User: What surface does this minibinder cover on its target, a DUF4412 domain-containing protein from Flavobacteriaceae?

Target: MKTIKHLTILLLLLVSTSTISQTLNKGFVKYEMISDDEDMAMIGAITMINYFDENQSAVEINMMGGLMITKVYTKYSNPNDLIMTMDAMGQKYEITEIKDKDATGNAFGQLDNIESVKYDKKDTKEISGYKCHKAEIKYSDGKTAVFYITNKINQKAMQNPNQKVQLEGYPLEMEITSEEGIVKIIATEVSKNLPSGSFIVPSGFEKVTMEEFQQKMGG

Starting binder: MSNKRNIMFIIFDFFIEIIEAFEKFVKRLKESDDDDPEEAFKEFMDELADAMEDFMKKIKKSR

In silico complex, binder last:
Amino acid sequence: MKTIKHLTILLLLLVSTSTISQTLNKGFVKYEMISDDEDMAMIGAITMINYFDENQSAVEINMMGGLMITKVYTKYSNPNDLIMTMDAMGQKYEITEIKDKDATGNAFGQLDNIESVKYDKKDTKEISGYKCHKAEIKYSDGKTAVFYITNKINQKAMQNPNQKVQLEGYPLEMEITSEEGIVKIIATEVSKNLPSGSFIVPSGFEKVTMEEFQQKMGG
Amino acid sequence: MSNKRNIMFIIFDFFIEIIEAFEKFVKRLKESDDDDPEEAFKEFMDELADAMEDFMKKIKKSR
Repeated sequence: MKTIKHLTILLLLLVSTSTISQTLNKGFVKYEMISDDEDMAMIGAITMINYFDENQSAVEINMMGGLMITKVYTKYSNPNDLIMTMDAMGQKYEITEIKDKDATGNAFGQLDNIESVKYDKKDTKEISGYKCHKAEIKYSDGKTAVFYITNKINQKAMQNPNQKVQLEGYPLEMEITSEEGIVKIIATEVSKNLPSGSFIVPSGFEKVTMEEFQQKMGG
Repeated sequence: MSNKRNIMFIIFDFFIEIIEAFEKFVKRLKESDDDDPEEAFKEFMDELADAMEDFMKKIKKSR
């Protein structure tokens, strides 16, 4: 009797210790926008969920309390197979191609993005159960952002090793200075439990090019 | 060569661009002189589509 109880306790202790050292390789992170501007909060929240595993990502951005939902399905090894959907007040589109009119100009567009990242590992906080440290982003247009990043959520599958500027960690908080003030984006939920069907593209969406989508929605 | 980034940067740049477009939309709605919320929404949709296109181009060039 006592020998069986001691074995059960030992097995529980072994399971407990095995979960402490693991980096999250699949699951999801949910973000919410937080603003000091009451009008921003009253008109609607924007949320983002990144569903991921070692091979792919499905990103959901929910706007205006669900009135507009876009999802992007990306396979890391084959980004040309990207699929984007939009559900705008019941108008359901799948966008599978873009116009590549400016292929030669796109290289200079890449240079206008992130110029540098400065890390401050002494500036730490805990976000959704993860220890994070500060990263300061400087964009080539002079804008800046403040991120808090963790090394306990794996983002290496998303990296290109030839990339000049890399974010060395998974961001769980972002602070953005805009013309309207300071907006914070914070991870409110991190889970290792990837929902069934997270990477399944919905059927029945009208397939359109980006140009067709713009004509239908913008005008 | 191009200054390629990991897909995580591209995803967060997309989210930030959407937030900035939404801020402009809210600002336009807050201006009490604007009698045309449909035009504000159309402008937001155009900016959203531009962000979506920029994201798709960046993803295709990430590899």

Expert: Its two helices lie across a hydrophobic, methionine-rich sheet bordered by loops and helices. All structures and outcomes here are computed, not measured. Each round edits the working design, the best so far.

User: Do R5Q and F12N improve binding?

Expert: No, predicted binding worsens, and no reliable pose emerges. The binder's Arg5, in its opening loop, only grazes the target, but first-helix Phe12 nestles among target Tyr31, Met48, Pro171 and Met174. Small, polar asparagine probably suits that pocket poorly.

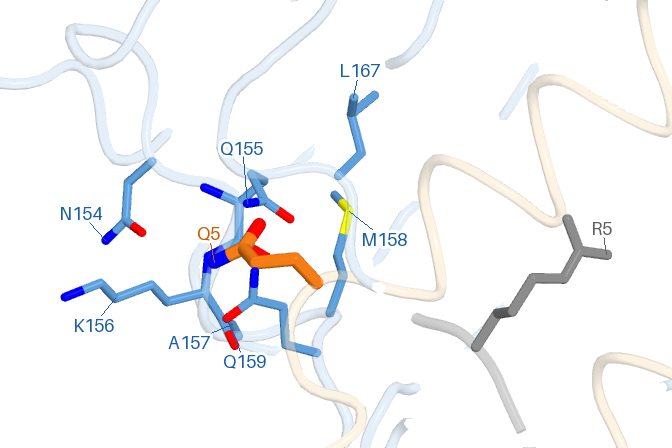
R5Q overlaid on the earlier pose near target Met158 and Gln159, with the old side chain gray, the new orange and target residues blue. Dashes in these pictures mark polar contacts in a single prediction; the description keeps to bonds found in a majority of the models.

User: Do N6S and I16V raise, lower or preserve binding?

Expert: They raise predicted binding and enter the working design. In the loop, Ser6 trades asparagine's hydrogen bond with target Gln163 for one to the Ala157 backbone, perhaps a closer fit. Val16 merely brushes target Ile176, where isoleucine packs. Neither edit can be credited alone.

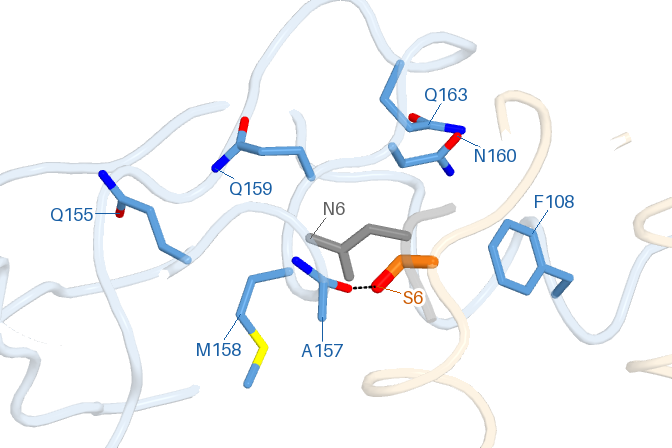
N6S beside target Ala157, Met158 and Gln159.

User: How do M8R, I10V and E53L affect the bound state?

Expert: It is predicted to be destabilised, with no dependable pose. Binder Ile10 has no steady contact to lose. However, Arg8 puts charge where methionine meets target Ala157 and Met158, and second-helix Leu53 cannot keep glutamate's hydrogen bond to target Gln214. Either could hurt.

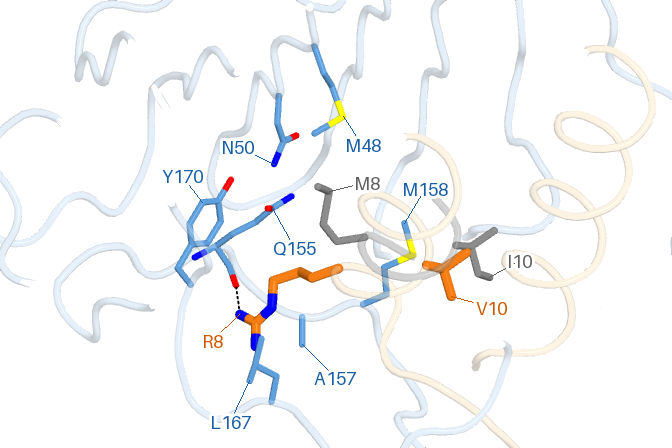
M8R and I10V with target Asn50, Ala157 and Met158.

User: True or false: M8S, F15S and K57V make the binder bind less well.

Expert: True, as predicted, and the pose is uncertain. Binder Phe15 rests on target Ile46, Met48, Ile61 and Ile185, so serines here and at position 8 probably leave hydrophobic gaps. Val57 also shortens a side chain touching target Ile98.

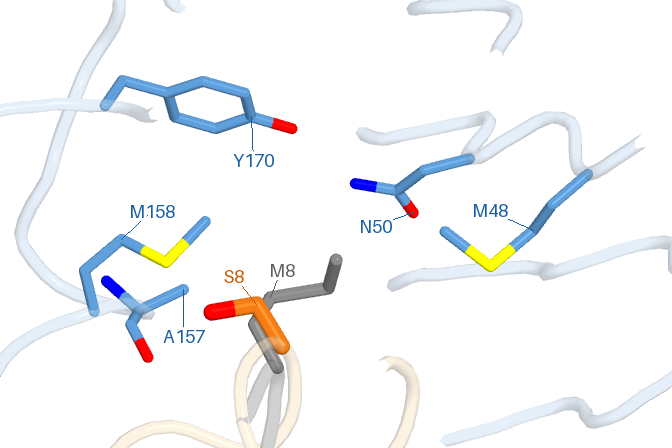
M8S overlaid on the earlier pose near target Asn50 and Met158.

User: Any binding penalty from R5L, F12N and M45K?

Expert: Yes, a predicted penalty. Leu5 reaches target Phe108, and second-helix Lys45 keeps methionine's contacts with target Met68 and Met217. Asn12, though, retains only Met174 from phenylalanine's pocket, making it the likeliest cause.

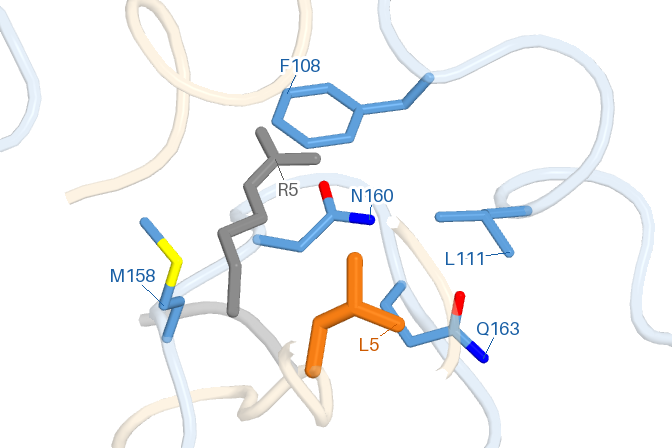
R5L near target Phe108 and Asn160, with the old binder overlaid on the new pose.

User: Do R5L, M8Q and F12D improve binding?

Expert: No, modelled binding worsens and the binder shifts. Leu5 bonds with target Met158 through their backbones, while Gln8 leaves methionine's site for target Tyr170 and Pro171. Asp12 keeps only Met174, and charge in that oily pocket is probably costly.

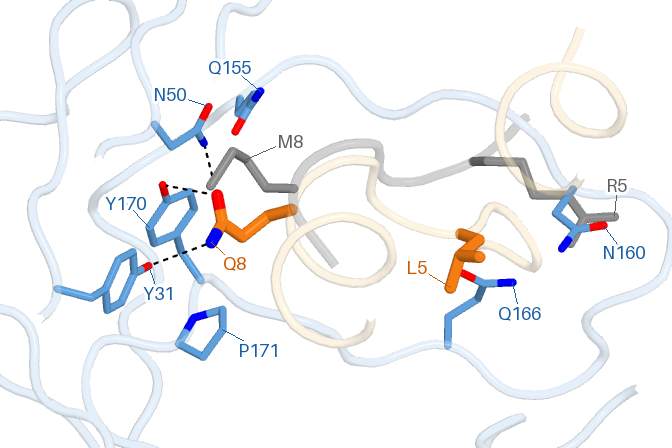
R5L and M8Q near target Asn160, Tyr170 and Pro171, with the old binder overlaid on the new pose.

User: Do F15Y, E17Q and E23R raise, lower or preserve binding?

Expert: They raise predicted binding greatly, and these first-helix edits join the working design. Tyr15 keeps phenylalanine's packing and adds hydrogen bonds to the target backbone at Tyr31, Met33 and Ile46. Gln17 touches target Gly105, where glutamate has no steady partner. Arg23 stays against target Met40 and gains bonds to the Glu180 and Ile182 backbones. The added hydrogen bonds plausibly share the credit.

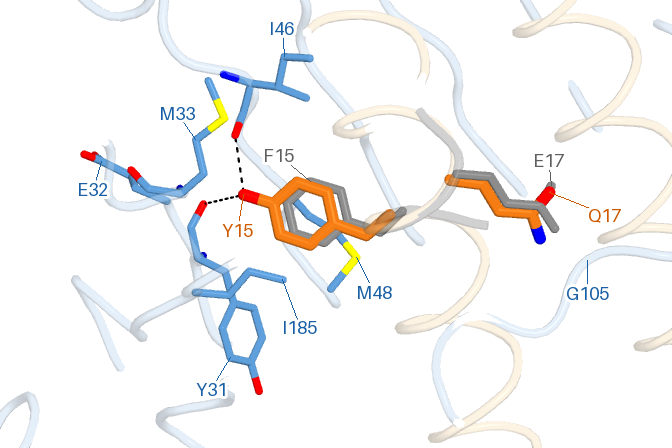
F15Y and E17Q with target Tyr31, Met33, Ile46 and Gly105.

User: What do R5Q and K57Q do to the bound state?

Expert: Its predicted stability is about the same, so neither is kept. Gln5 gives up arginine's salt bridge to target Asp112. Second-helix Gln57, like lysine, touches target Ile98 and bonds to the Lys99 and Lys101 backbones. Neither positive charge seems essential here.

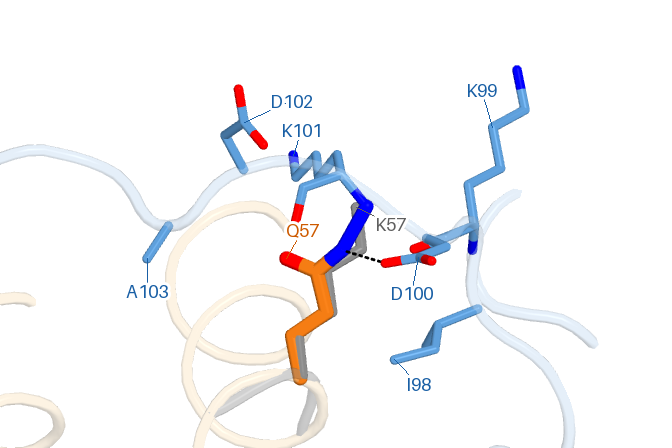
K57Q beside target Ile98, Lys99 and Lys101.

User: True or false: I7L, E20L and K57Q weaken binding.

Expert: False; predicted binding is roughly equal, and the working design stands. Starting the first helix, Leu7 keeps isoleucine's contacts with target Tyr76 and Met158 and adds Thr74. Leu20 exchanges a hydrogen bond to target Ser178 for packing against Val183, perhaps an even trade. Gln57 still bonds to the target's Lys99 backbone.

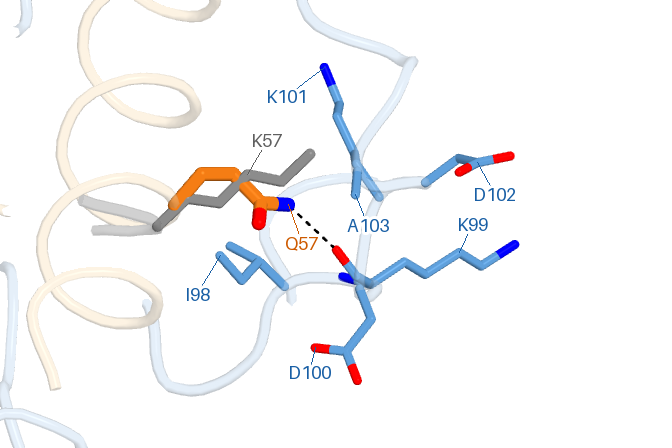
K57Q with target Ile98 through Ala103.

User: Any penalty from F9I, F14W and K57L?

Expert: None predicted, and no bonus, so they are dropped. Ile9 keeps target Phe147 but loses Ile114 and Leu167, while the larger Trp14 adds target Val59, Val72 and Met84. Leu57 still touches target Ile98, without lysine's hydrogen bonds. Gains and losses may cancel.

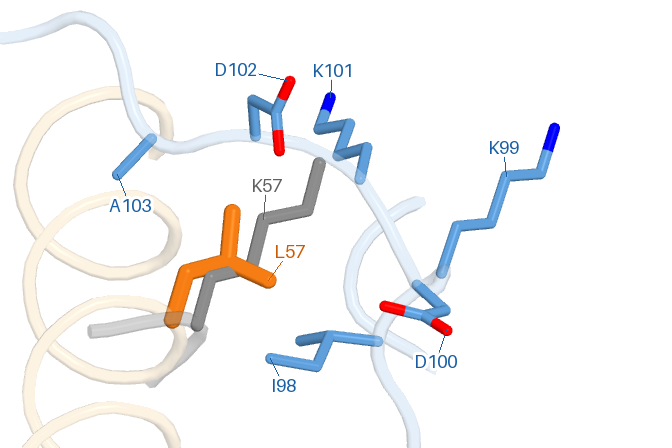
K57L near target Ile98, Lys101 and Ala103.

User: Do M52I and S62N improve binding?

Expert: Yes, predicted binding improves, and both enter the working design. Second-helix Ile52 keeps target Met84 and Phe213, exchanging Met86 and Ile95 for Met210. Asn62, like serine, hardly meets the target. Far away, binder Asn3 and Lys4 gain hydrogen bonds to the backbones of target Lys164 and Asn162. The local contacts don't clearly explain the gain.

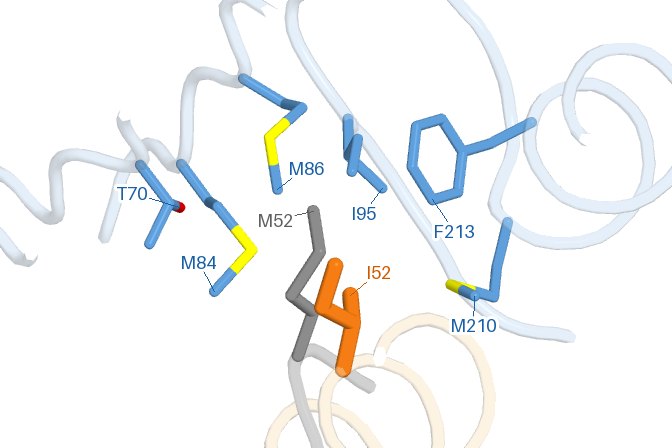
M52I among target Met84, Met210 and Phe213.

User: Do I7L and R63Q raise, lower or preserve binding?

Expert: They lower predicted binding. Binder Ile7 now sits against target Pro79 and Asn80, whereas Leu7 moves to Thr74, Tyr76 and Met158, and the new bonds from binder Asn3 and Lys4 disappear. At the binder's tail, Gln63 loses arginine's bond to the target's Asn80 backbone.

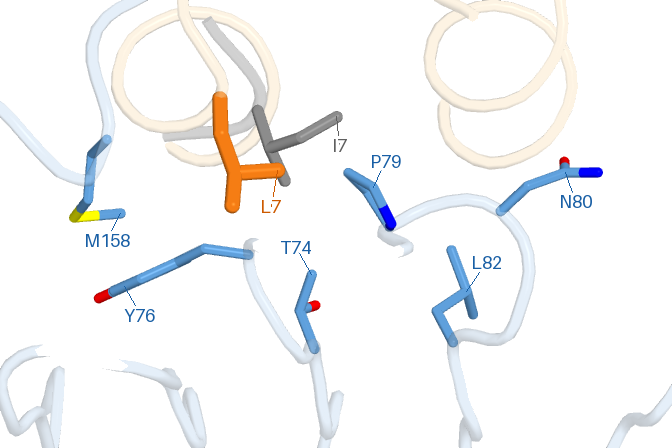
I7L near target Tyr76, Pro79 and Asn80.

User: How would you characterise the bound state with R5Q and I7L?

Expert: Destabilised, in the prediction. Gln5 loses arginine's hydrogen bond to the target's Leu111 backbone. Leu7 again moves toward target Tyr76, and the same opening-loop bonds vanish.

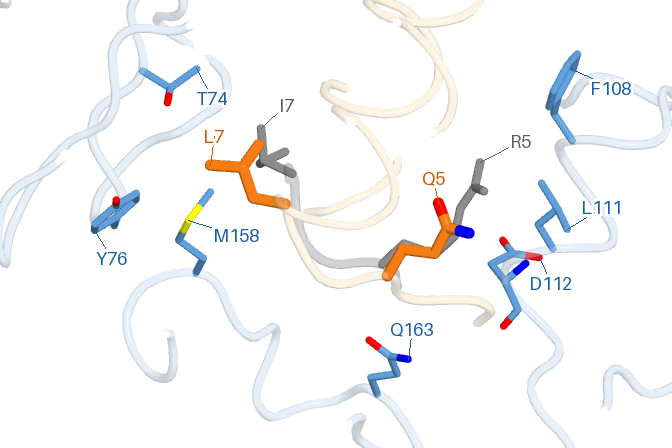
R5Q and I7L with target Tyr76, Leu111 and Asp112.

User: True or false: I7L and M56L weaken binding.

Expert: True, predicted binding falls. Leu56 touches target Ile98 just as methionine does, while Leu7 repeats its move and those loop bonds are lost. Leucine may disturb the loop's present arrangement, which would explain its being tolerated before these bonds form, though it is never tested alone.

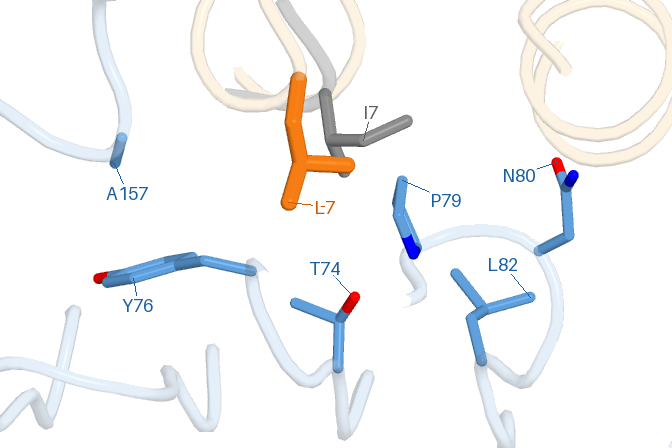
I7L beside target Thr74, Tyr76 and Pro79.

User: Any penalty from F12L and N62R?

Expert: Yes, a large predicted penalty. Leu12 keeps target Met174 and gains Ile176, but loses Tyr31, Met48, Met158 and Pro171. Arg62 adds a hydrogen bond to target Asn80. The lost packing is the likelier cause, suggesting that hydrophobicity without the ring's size and shape is insufficient.

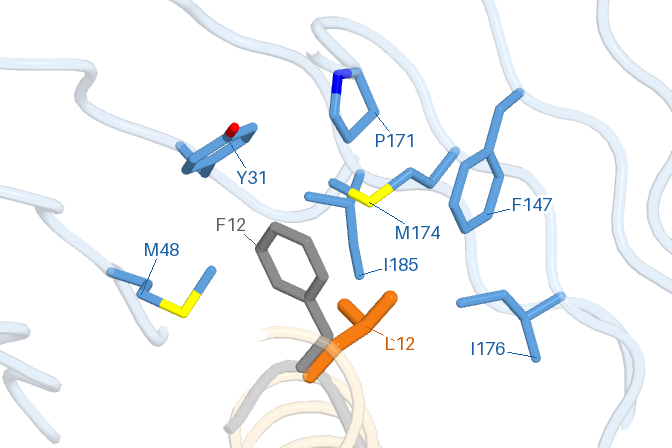
F12L among target Tyr31, Met48, Met174 and Ile176.

User: Which design is best overall, and what does this target want?

Expert: The best carries N6S, I16V, F15Y, E17Q, E23R, M52I and S62N, and is predicted to bind far better than the start.

Final binder: MSNKRSIMFIIFDFYVQIIEAFRKFVKRLKESDDDDPEEAFKEFMDELADAIEDFMKKIKKNR

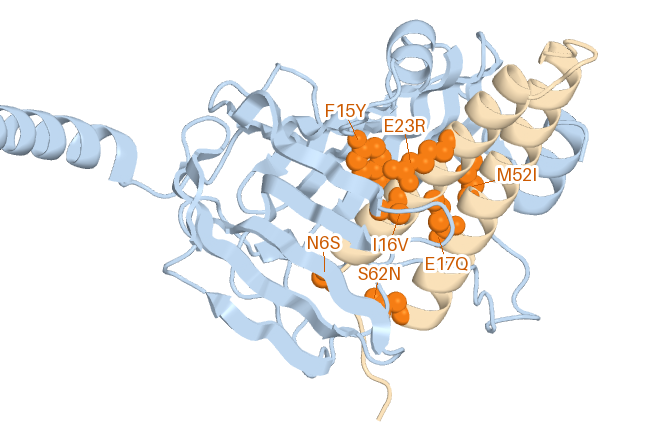
The whole final complex, with the target pale blue, the binder pale orange and changed side chains as orange spheres.

The predictions favor large hydrophobic side chains on the sheet, supported by hydrogen bonds to the target backbone. On the binder's first helix, that means phenylalanine at 12 for the pocket around target Tyr31 and Met174, tyrosine at 15 for both packing and bonding, methionine at 8, and arginine at 23 reaching the target's Ile182 backbone. On the second helix, Ile52 and the unedited Phe41, Phe44 and Leu48 cover the target's methionines. Binder position 57 appears tolerant, and 14 may accept tryptophan.

The predictions disfavor replacing binder Phe12, polar or charged residues at 8, serine at 15, and leucine at 7 once the opening loop bonds to target Asn162 and Lys164. Because the edits come in groups, each single-position preference remains an inference.